The target is a MarR family transcriptional regulator from Pseudomonadota.
Target sequence: MLIHCKRAYEPAMADDGQRFLVDRLWPRGVSHERLQAQWLKEVAPSNELRQWFDHRAERWDEFRQRYWRELAAQPRSLAPLRDALAAGPVTLVYGARDTGHNQAVALRDYLLAHPRRAA
Starting antibody, VH and VL: VH: QVQLVESGPEMRKPGESLKISCKTSGYTLKHYYLAWVRQLPGKGLQWMGIINPKYDFKRYHPSVQGHVTMSTDSSLTTAYLQWSSLKASDTGIYYCARFVFGANKKDGFDSWGQGTLVTVSS VL: DIQLTQSPDSLAVSLGERATINCKSSQSLLHKYLKRNLLAWYQHKSGQPPKLLFFWASTRASGVSDRFSGSGSGTDFTLTIDNLQAEDVALYYCQHTPFYSQNFGQGTKLEIK

Predicted complex (target, then binder):
Amino acid sequence: MLIHCKRAYEPAMADDGQRFLVDRLWPRGVSHERLQAQWLKEVAPSNELRQWFDHRAERWDEFRQRYWRELAAQPRSLAPLRDALAAGPVTLVYGARDTGHNQAVALRDYLLAHPRRAA
Amino acid sequence: QVQLVESGPEMRKPGESLKISCKTSGYTLKHYYLAWVRQLPGKGLQWMGIINPKYDFKRYHPSVQGHVTMSTDSSLTTAYLQWSSLKASDTGIYYCARFVFGANKKDGFDSWGQGTLVTVSS
Amino acid sequence: DIQLTQSPDSLAVSLGERATINCKSSQSLLHKYLKRNLLAWYQHKSGQPPKLLFFWASTRASGVSDRFSGSGSGTDFTLTIDNLQAEDVALYYCQHTPFYSQNFGQGTKLEIK
Repeated sequence: MLIHCKRAYEPAMADDGQRFLVDRLWPRGVSHERLQAQWLKEVAPSNELRQWFDHRAERWDEFRQRYWRELAAQPRSLAPLRDALAAGPVTLVYGARDTGHNQAVALRDYLLAHPRRAA
Repeated sequence: QVQLVESGPEMRKPGESLKISCKTSGYTLKHYYLAWVRQLPGKGLQWMGIINPKYDFKRYHPSVQGHVTMSTDSSLTTAYLQWSSLKASDTGIYYCARFVFGANKKDGFDSWGQGTLVTVSS
Repeated sequence: DIQLTQSPDSLAVSLGERATINCKSSQSLLHKYLKRNLLAWYQHKSGQPPKLLFFWASTRASGVSDRFSGSGSGTDFTLTIDNLQAEDVALYYCQHTPFYSQNFGQGTKLEIK
């Protein structure tokens, strides 16, 4: 499976495949036209978890565990991503500056660890 | 502007090796997927596989898995298809094609090489 | 794998008339989330590389005459060529286009009657 993470401020490329914004908030200063991504607010971390994490890298391990529990509790919210991954590459778009400690990375890792079972 | 130029016709005997090429220009290969499609005598088009070296990604059709190898050069401007041991049944025309997949503007093989005739006979 | 069966295998049509080529899939090609049929059509003239005509079943590719149209959804798809011209003599293929597994129909040969 080809799943990529890309900041909202980087240009969209032809090999990105299907693009999904996985932030609860829209990235500042990026038009809908430039972003070229479907907004999936439902897969974003809860507001409480996002605010608690507050981009603090020392909280990464706990953030990841808690976010994975949120994802496991709402498996239907992943259906658009799982369906898109079955058809081709997917790029998870996010706004955070930290390219290693953000919800898109945690979500990619979740999807890789919990693949859709063969139909 | 976009061009895929394949290497010239090849004649070989069964058991010989062969490497054919597809040189790309007018676009950046590393931002696209490239596929190989063949037409055997009396047959239709057959997808053989797809490659993107940026992602270290290759996928082969089961009918050619283990028989052919797809690769690219280090500069990511030329794609290759190669056999370590040709069969007479490999005789056919081999096309490289740029594949686009994604939401925004198009899907499919939007640019093709001119084809390489490969003839394998005793 | 999904199988695509084209019909007819060959047809002969008089100049100026309408040619109709069908493609039937063993499973639905409609992607439920993308809301698109993952099907393309190609024209393959002798001595030339294939040319993309339609993607998503009915979306016209750049440079394709408006005499051509694509239609259908799910398992049944149609390529129509109105006002047939001599230059339309070719093999025509439908293709299932998901990224990880792609299959062509067996092809349809179009000739002038």
Structures and outcomes alike are computed here, not measured: every verdict on binding rests on a model's prediction of the interface.

Start with two swaps in VH, Lys54→Arg + Ala103→Gln, numbering residues sequentially along each chain. In the parent, the best design so far, Lys54 in CDR-H2 forms a salt bridge with the target's Asp15, while Ala103 in CDR-H3 only grazes the target's Gly17. What does the pair do?

Result: the double mutant is expected to enhance affinity, and it becomes the parent. Arg54 keeps the salt bridge to Asp15, though it now sits near Lys6, a like charge. Gln103 packs against Ala14 and hydrogen-bonds to its backbone. A longer, polar side chain at 103 probably helps by reaching a surface that alanine cannot, but the two swaps are not separated.

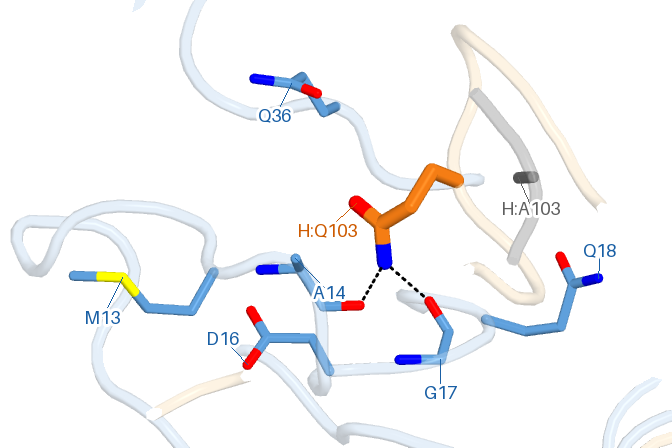
VH Ala103→Gln near target residues Ala14, Gly17 and Gln18, with the old side chain gray, the new one orange and the target blue. The close-ups each come from a single predicted structure, whose polar contacts are dashed; the discussion ignores those that don't recur across predictions.

Next come VH His31→Lys + Gly102→Ser. His31, in CDR-H1, packs against the target's Met13 and shares a backbone-to-backbone hydrogen bond with Asp15. Gly102, in CDR-H3, lightly touches Gly17 and Gln18. Does this mutant hold the site?

Result: the calculation strongly disfavors it, and the parent stays. The model settles on no reliable placement for the mutant, so there are no new contacts to read. Neither swap can be blamed alone, and the contacts offer no firm reason.

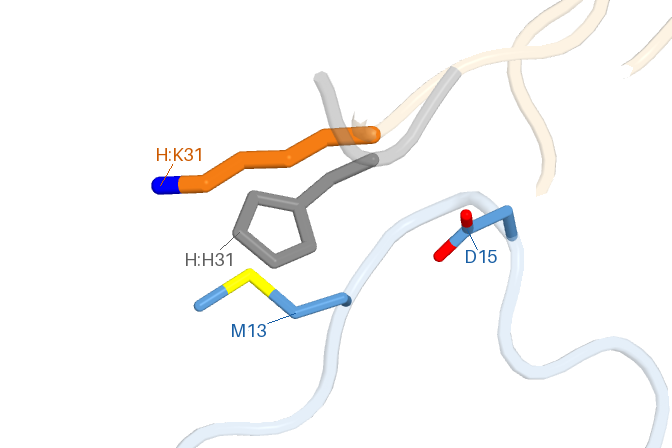
VH His31→Lys near target residues Met13 and Asp15.

Now a single swap in CDR-H2, VH Tyr55→Leu. Tyr55 packs against the target's His4 and Asp15. Can a smaller side chain without an aromatic ring serve here?

Result: the modelled interface improves, and Leu55 enters the parent. Leucine packs on the same two residues, so its own contacts hardly explain the gain. Nearby, VH Arg54 is no longer close to the target's Lys6, which may relieve some like-charge repulsion.

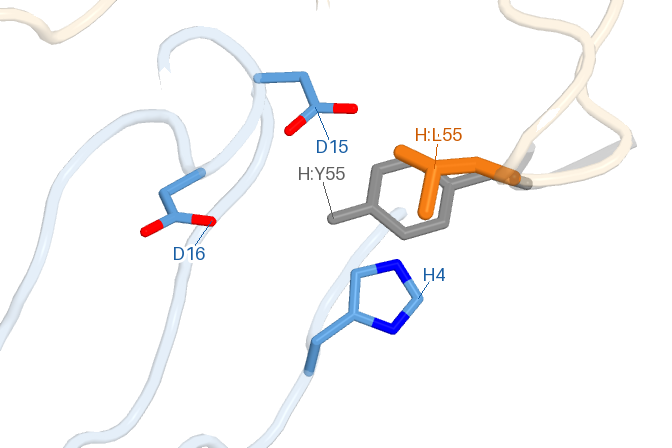
VH Tyr55→Leu near target residues His4, Asp15 and Asp16.

What if the neighboring charge is removed, with VH Arg54→Tyr? In the parent, Arg54 holds its salt bridge with the target's Asp15.

Result: this mutant is expected to reduce affinity severely, and Arg54 is kept. No dependable pose emerges, so any new contacts are unknown. A likely reason is that neutral tyrosine cannot replace a positive charge facing an acidic residue.

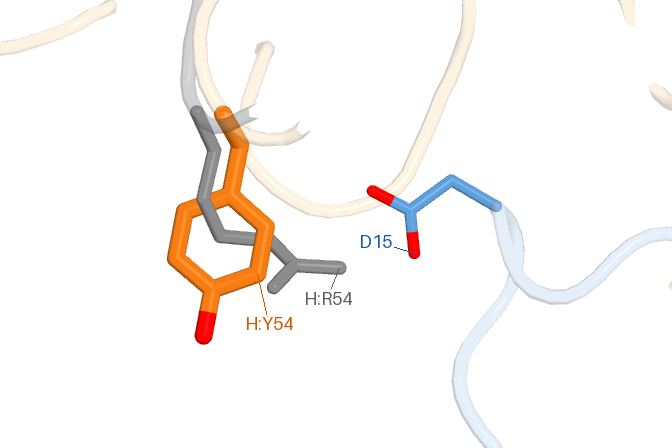
VH Arg54→Tyr near target residue Asp15, with the mutant laid onto the earlier design's pose.

Position 54 returns in a pair, VH Tyr32→Phe + Arg54→Ser. Tyr32, in CDR-H1, packs against the target's Ala14; Arg54 still pairs with Asp15. How does the double mutant compare?

Result: the modelled interface deteriorates, and the parent is unchanged. Phe32 still packs on Ala14, but Ser54 makes only slight contact with Asp15. VH Tyr33 also loses its packing on Leu2, and VH Gln103 its packing on Ala14. The missing charge at 54 probably contributes, though the pair leaves the share of Phe32 open.

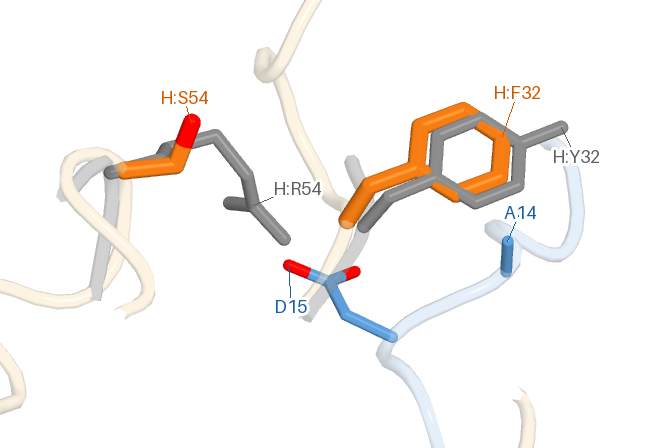
VH Tyr32→Phe and Arg54→Ser near target residues Ala14 and Asp15.

Consider VH His31→Ile on its own. His31 packs on the target's Met13 and shares the backbone hydrogen bond with Asp15. Would a purely hydrophobic side chain suit this spot?

Result: the swap is computed to be unfavorable, and His31 remains. Yet Ile31 keeps both interactions and adds packing on Ala14, while VL Pro98 gains packing on Ala87. The contacts do not explain the loss.

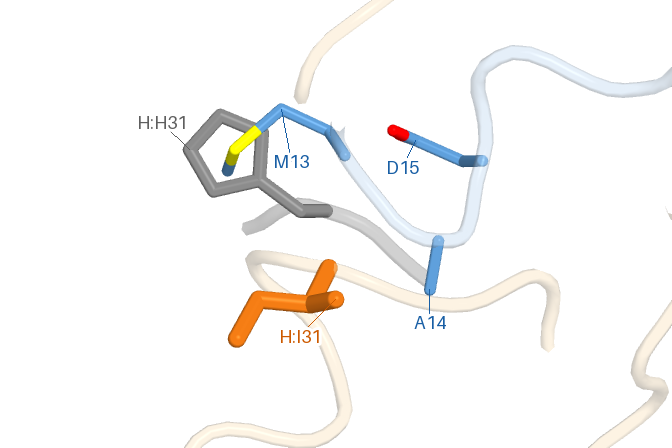
VH His31→Ile near target residues Met13, Ala14 and Asp15.

One position along, try VH Tyr32→Arg. The tyrosine packs on the target's Ala14, and Asp15 is close by. Is a positive charge welcome?

Result: it is expected to hurt badly, so Tyr32 stays. Arg32 makes only weak contact with Ala14 and Asp15, and VH His31 loses its backbone hydrogen bond with Asp15. The likely reason is that a charged, non-aromatic chain is a poor substitute for a ring resting on alanine.

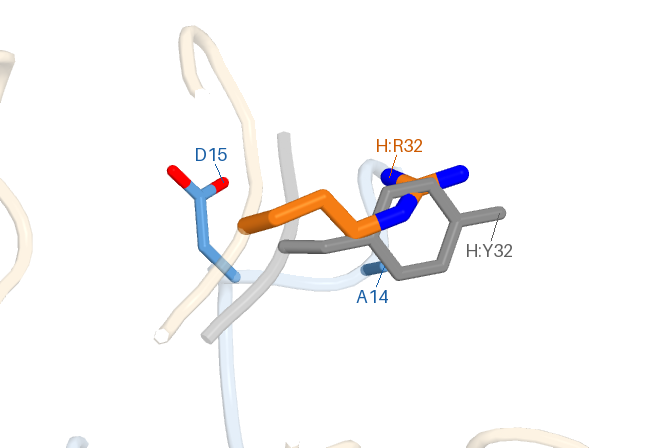
VH Tyr32→Arg near target residues Ala14 and Asp15.

A triple mutant follows: VH Asn52→Tyr + Leu55→Thr + Gly102→Gln. Asn52 hydrogen-bonds to the target's Asp15, Leu55 packs on His4 and Asp15, and Gly102 brushes Gly17 and Gln18. What is the combined effect?

Result: the calculation disfavors this mutant by a wide margin, and the parent is retained. The model gives no trustworthy pose. Losing the Asn52 hydrogen bond may matter, but three simultaneous swaps cannot be told apart.

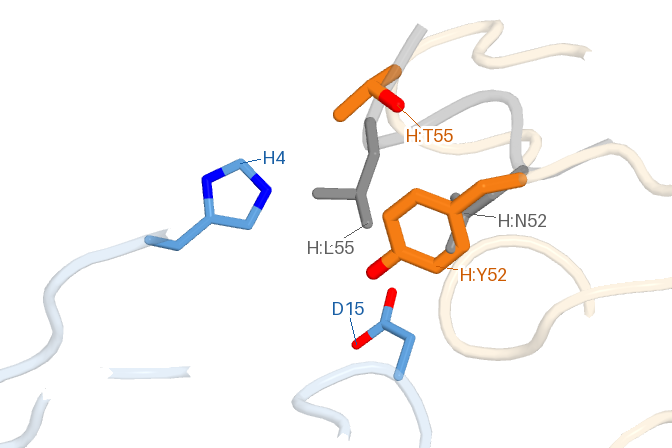
VH Asn52→Tyr and Leu55→Thr near target residues His4 and Asp15, with the mutant laid onto the earlier design's pose.

Turn to the light chain with VL His31→Lys. His31, in CDR-L1, packs on the target's Asp83 and hydrogen-bonds to it. What does a lysine do in its place?

Result: the swap is computed to be favorable, and Lys31 joins the parent. It still packs on Asp83, though the hydrogen bond goes. Elsewhere VH Phe101 gains packing on Gly17, VL Leu34 on Asp83 and VL Leu38 on Ala87, while VL Phe99 loses Leu2. A positive charge beside an acidic residue is the probable benefit.

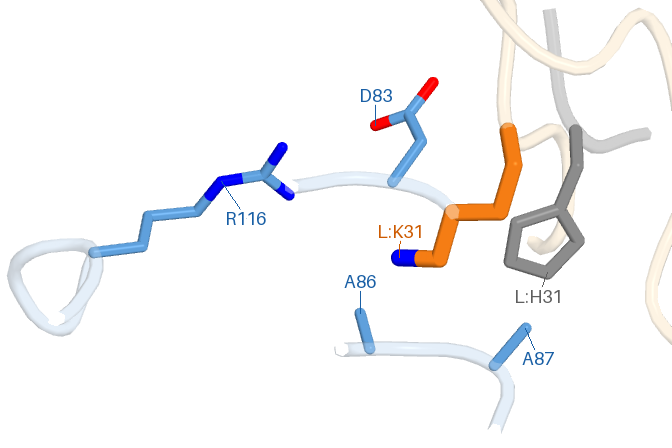
VL His31→Lys near target residues Asp83, Ala86 and Ala87.

In CDR-L3, take VL Pro98→Leu. Pro98 has only marginal contact with the target's Ala86 and Ala87. Does a larger, more flexible hydrophobic residue change anything?

Result: essentially nothing; the predicted affinity is about the same, and Pro98 is kept. Leu98 has the same marginal contact with the same two alanines, which fits a position that contributes little.

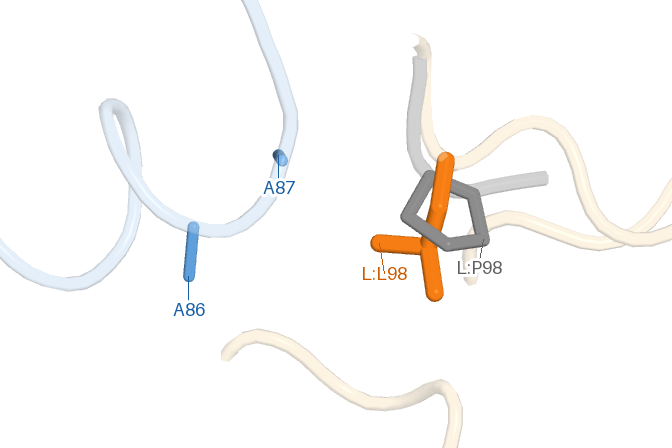
VL Pro98→Leu near target residues Ala86 and Ala87.

Three swaps now span both chains: VH Leu55→Tyr + VL Tyr33→Phe + VL Arg36→His. Leu55 packs on the target's His4 and Asp15. VL Tyr33 packs on Ala79, Pro80 and Asp83, and its backbone hydrogen-bonds to Asp83. VL Arg36 hydrogen-bonds to Gln18. How does the mutant fare?

Result: it is expected to enhance affinity, and all three swaps are carried forward. Tyr55 packs on His4 but no longer on Asp15. Phe33 keeps every contact of the tyrosine, plausibly because the hydrogen bond there comes from the backbone, not the lost hydroxyl. His36 has no lasting contact with the target. VH Tyr33 gains a hydrogen bond to the backbone of Gly17. Which swap earns the gain is unresolved.

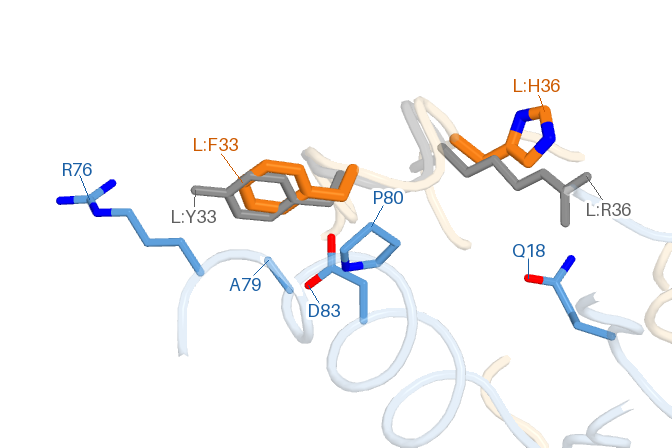
VL Tyr33→Phe and Arg36→His near target residues Gln18, Ala79, Pro80 and Asp83.

VH Tyr33 sits in CDR-H1. Its side chain hydrogen-bonds to the backbone of the target's Asp15 and Gly17, and packs on Asp15 and Pro89. What follows from VH Tyr33→Pro?

Result: the modelled interface deteriorates sharply, and Tyr33 stays. Pro33 has no stable contact with the target. VH Tyr55 picks up a hydrogen bond to the backbone of Asp15 and packing on Pro89, but VH His31 and Asn52 both lose their hydrogen bonds with Asp15. Proline has neither the ring nor the hydroxyl of tyrosine, which probably accounts for much of the loss.

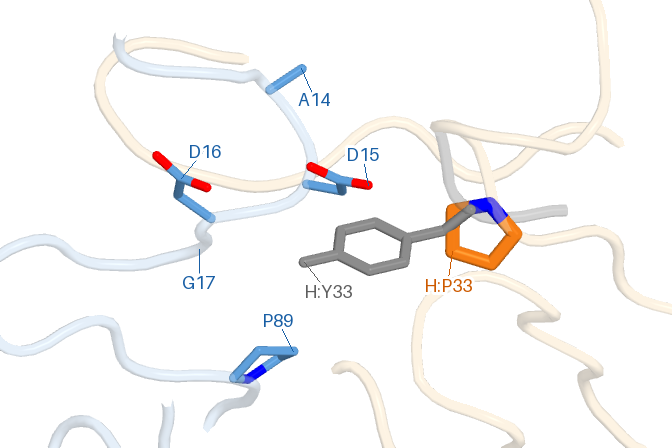
VH Tyr33→Pro near target residues Asp15, Gly17 and Pro89.

Another triple: VH Tyr55→His + VL Leu34→Phe + VL Phe99→Val. Tyr55 packs on the target's His4. VL Leu34 packs on Gln18, Asp83 and Ala84. VL Phe99 packs on Leu2, Gly88 and Pro89, with a backbone-to-backbone hydrogen bond to Ala87. Is this a better fit?

Result: the mutant is strongly disfavored by the calculation, and the parent holds. His55 actually gains contacts, hydrogen-bonding to His4 and Asp15. Phe34, however, keeps only Gln18, Val99 loses Leu2, and VH Tyr33 loses both backbone hydrogen bonds. Reduced hydrophobic packing in VL may be part of the cause, but the swaps are not isolated.

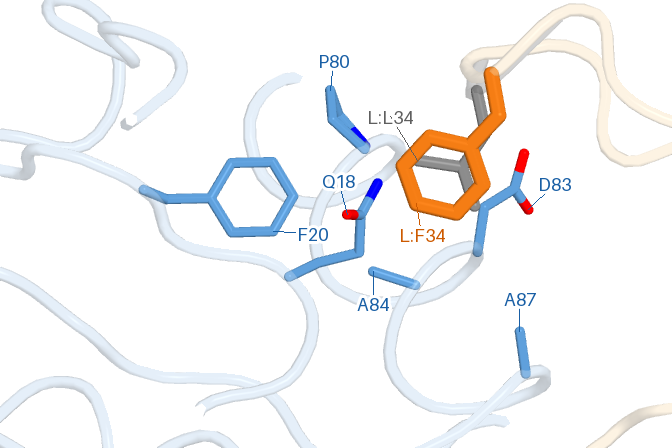
VL Leu34→Phe near target residues Gln18, Asp83, Ala84 and Ala87.

In CDR-H3, VH Phe101 packs on the target's Gly17, Gln18, Ala87, Gly88 and Pro89. What does VH Phe101→Arg do?

Result: it is expected to reduce affinity greatly, and Phe101 is retained. Arg101 gains a hydrogen bond to the backbone of Ala87 but gives up all that packing, and VL Tyr100 loses Met1. One new polar contact probably cannot repay the loss of a broad hydrophobic one.

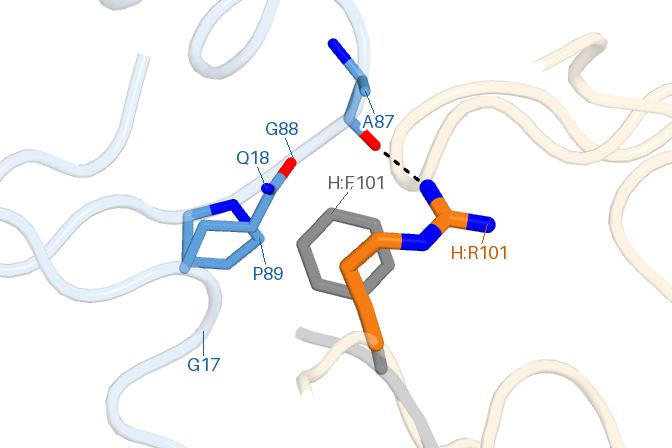
VH Phe101→Arg near target residues Gly17, Gln18, Ala87, Gly88 and Pro89.

Now a pair, VH Tyr33→His + VL Leu34→Phe. Tyr33 offers its two backbone hydrogen bonds and its packing on the target's Asp15 and Pro89; Leu34 packs on Gln18, Asp83 and Ala84. Can another aromatic residue stand in at 33?

Result: this combination is computed to be very unfavorable, and neither swap is kept. His33 packs only on Asp15. Phe34 packs on Gln18 and Ala87, and VL Lys31 and Lys32 lose their contacts with Asp83. Histidine's smaller ring, without the tyrosine hydroxyl, is a likely contributor, but Phe34 may share the blame.

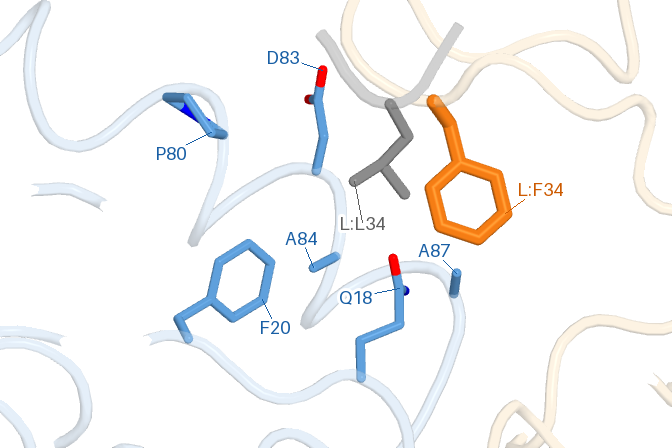
VL Leu34→Phe near target residues Gln18, Asp83, Ala84 and Ala87.

Position 33 can also be cut back alone, with VH Tyr33→Ala. The parent tyrosine has the same contacts with Asp15, Gly17 and Pro89 as before. How much depends on its side chain?

Result: a great deal, by prediction; the mutant is expected to hurt severely, and Tyr33 stays. Ala33 has no steady contact with the target. VH Tyr55 and Asn104 gain hydrogen bonds to Asp15 and Gln36, but VL Tyr100 loses its contacts with Met1 and Leu2. Alanine is probably too small and nonpolar to fill the role.

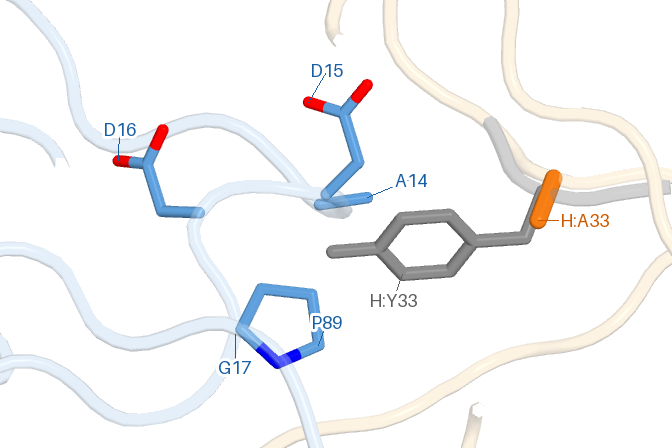
VH Tyr33→Ala near target residues Asp15, Gly17 and Pro89.

Finally, remove the neighboring side chain with VH Tyr32→Gly. Tyr32 packs on the target's Ala14. Is that modest contact dispensable?

Result: apparently not. The modelled interface is much worse, and Tyr32 is kept. Gly32 barely meets Asp15, VH Tyr33 loses its hydrogen bond to Gly17, and VL Tyr100 loses Met1. With no side chain, glycine cannot pack on Ala14, which likely matters.

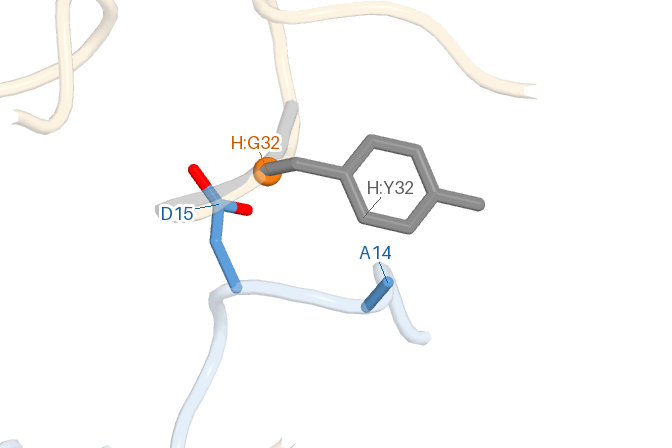
VH Tyr32→Gly near target residues Ala14 and Asp15.

The best design is therefore the parent that stands after the last swap. It differs from the start by VH Lys54→Arg + Ala103→Gln and VL His31→Lys + Tyr33→Phe + Arg36→His, with VH 55 back to tyrosine, and its predicted affinity is far better.
Final antibody, VH and VL: VH: QVQLVESGPEMRKPGESLKISCKTSGYTLKHYYLAWVRQLPGKGLQWMGIINPRYDFKRYHPSVQGHVTMSTDSSLTTAYLQWSSLKASDTGIYYCARFVFGQNKKDGFDSWGQGTLVTVSS VL: DIQLTQSPDSLAVSLGERATINCKSSQSLLKKFLKHNLLAWYQHKSGQPPKLLFFWASTRASGVSDRFSGSGSGTDFTLTIDNLQAEDVALYYCQHTPFYSQNFGQGTKLEIK

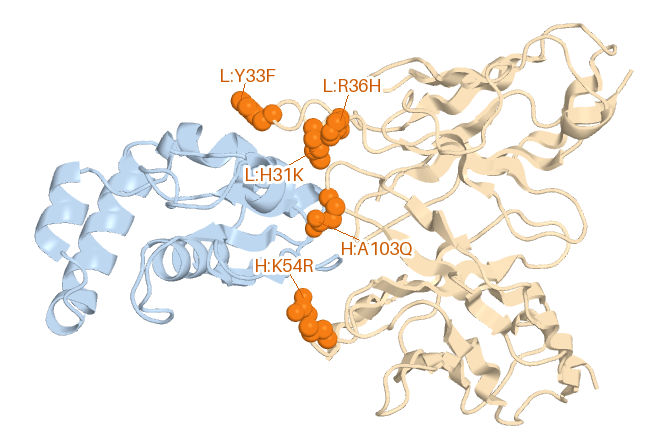
The whole final complex, with the target pale blue, the binder pale orange and the side chains that differ from the start shown as orange spheres.

What does this target want from a binder? The predictions favor a positive charge at VH 54, facing Asp15; tyrosine there fares far worse, and serine fares worse in a pair. They favor tyrosine at VH 33, which combines ring packing with hydrogen bonds to the target's backbone: proline and alanine each fail alone, and histidine fails in a pair. At VH 32 they favor an aromatic ring over arginine or glycine, with phenylalanine unresolved. At VH 101 a large hydrophobic ring is preferred to arginine, because it covers Gly17, Gln18 and the Ala87 to Pro89 stretch.

Histidine is the safest choice at VH 31, though the contacts do not say why. VH 55 accepts tyrosine or leucine; threonine and histidine appear only in poor combinations. In VL, lysine at 31 suits acidic Asp83, and phenylalanine at 33 keeps its contacts there. Leucine at VL 34 and phenylalanine at VL 99 are prudent to keep, since their replacements occur only in failing combinations. VL 98 matters little. Above all, avoid trading aromatic packing for charge at VH 32 and 101, or giving up the positive charge opposite Asp15.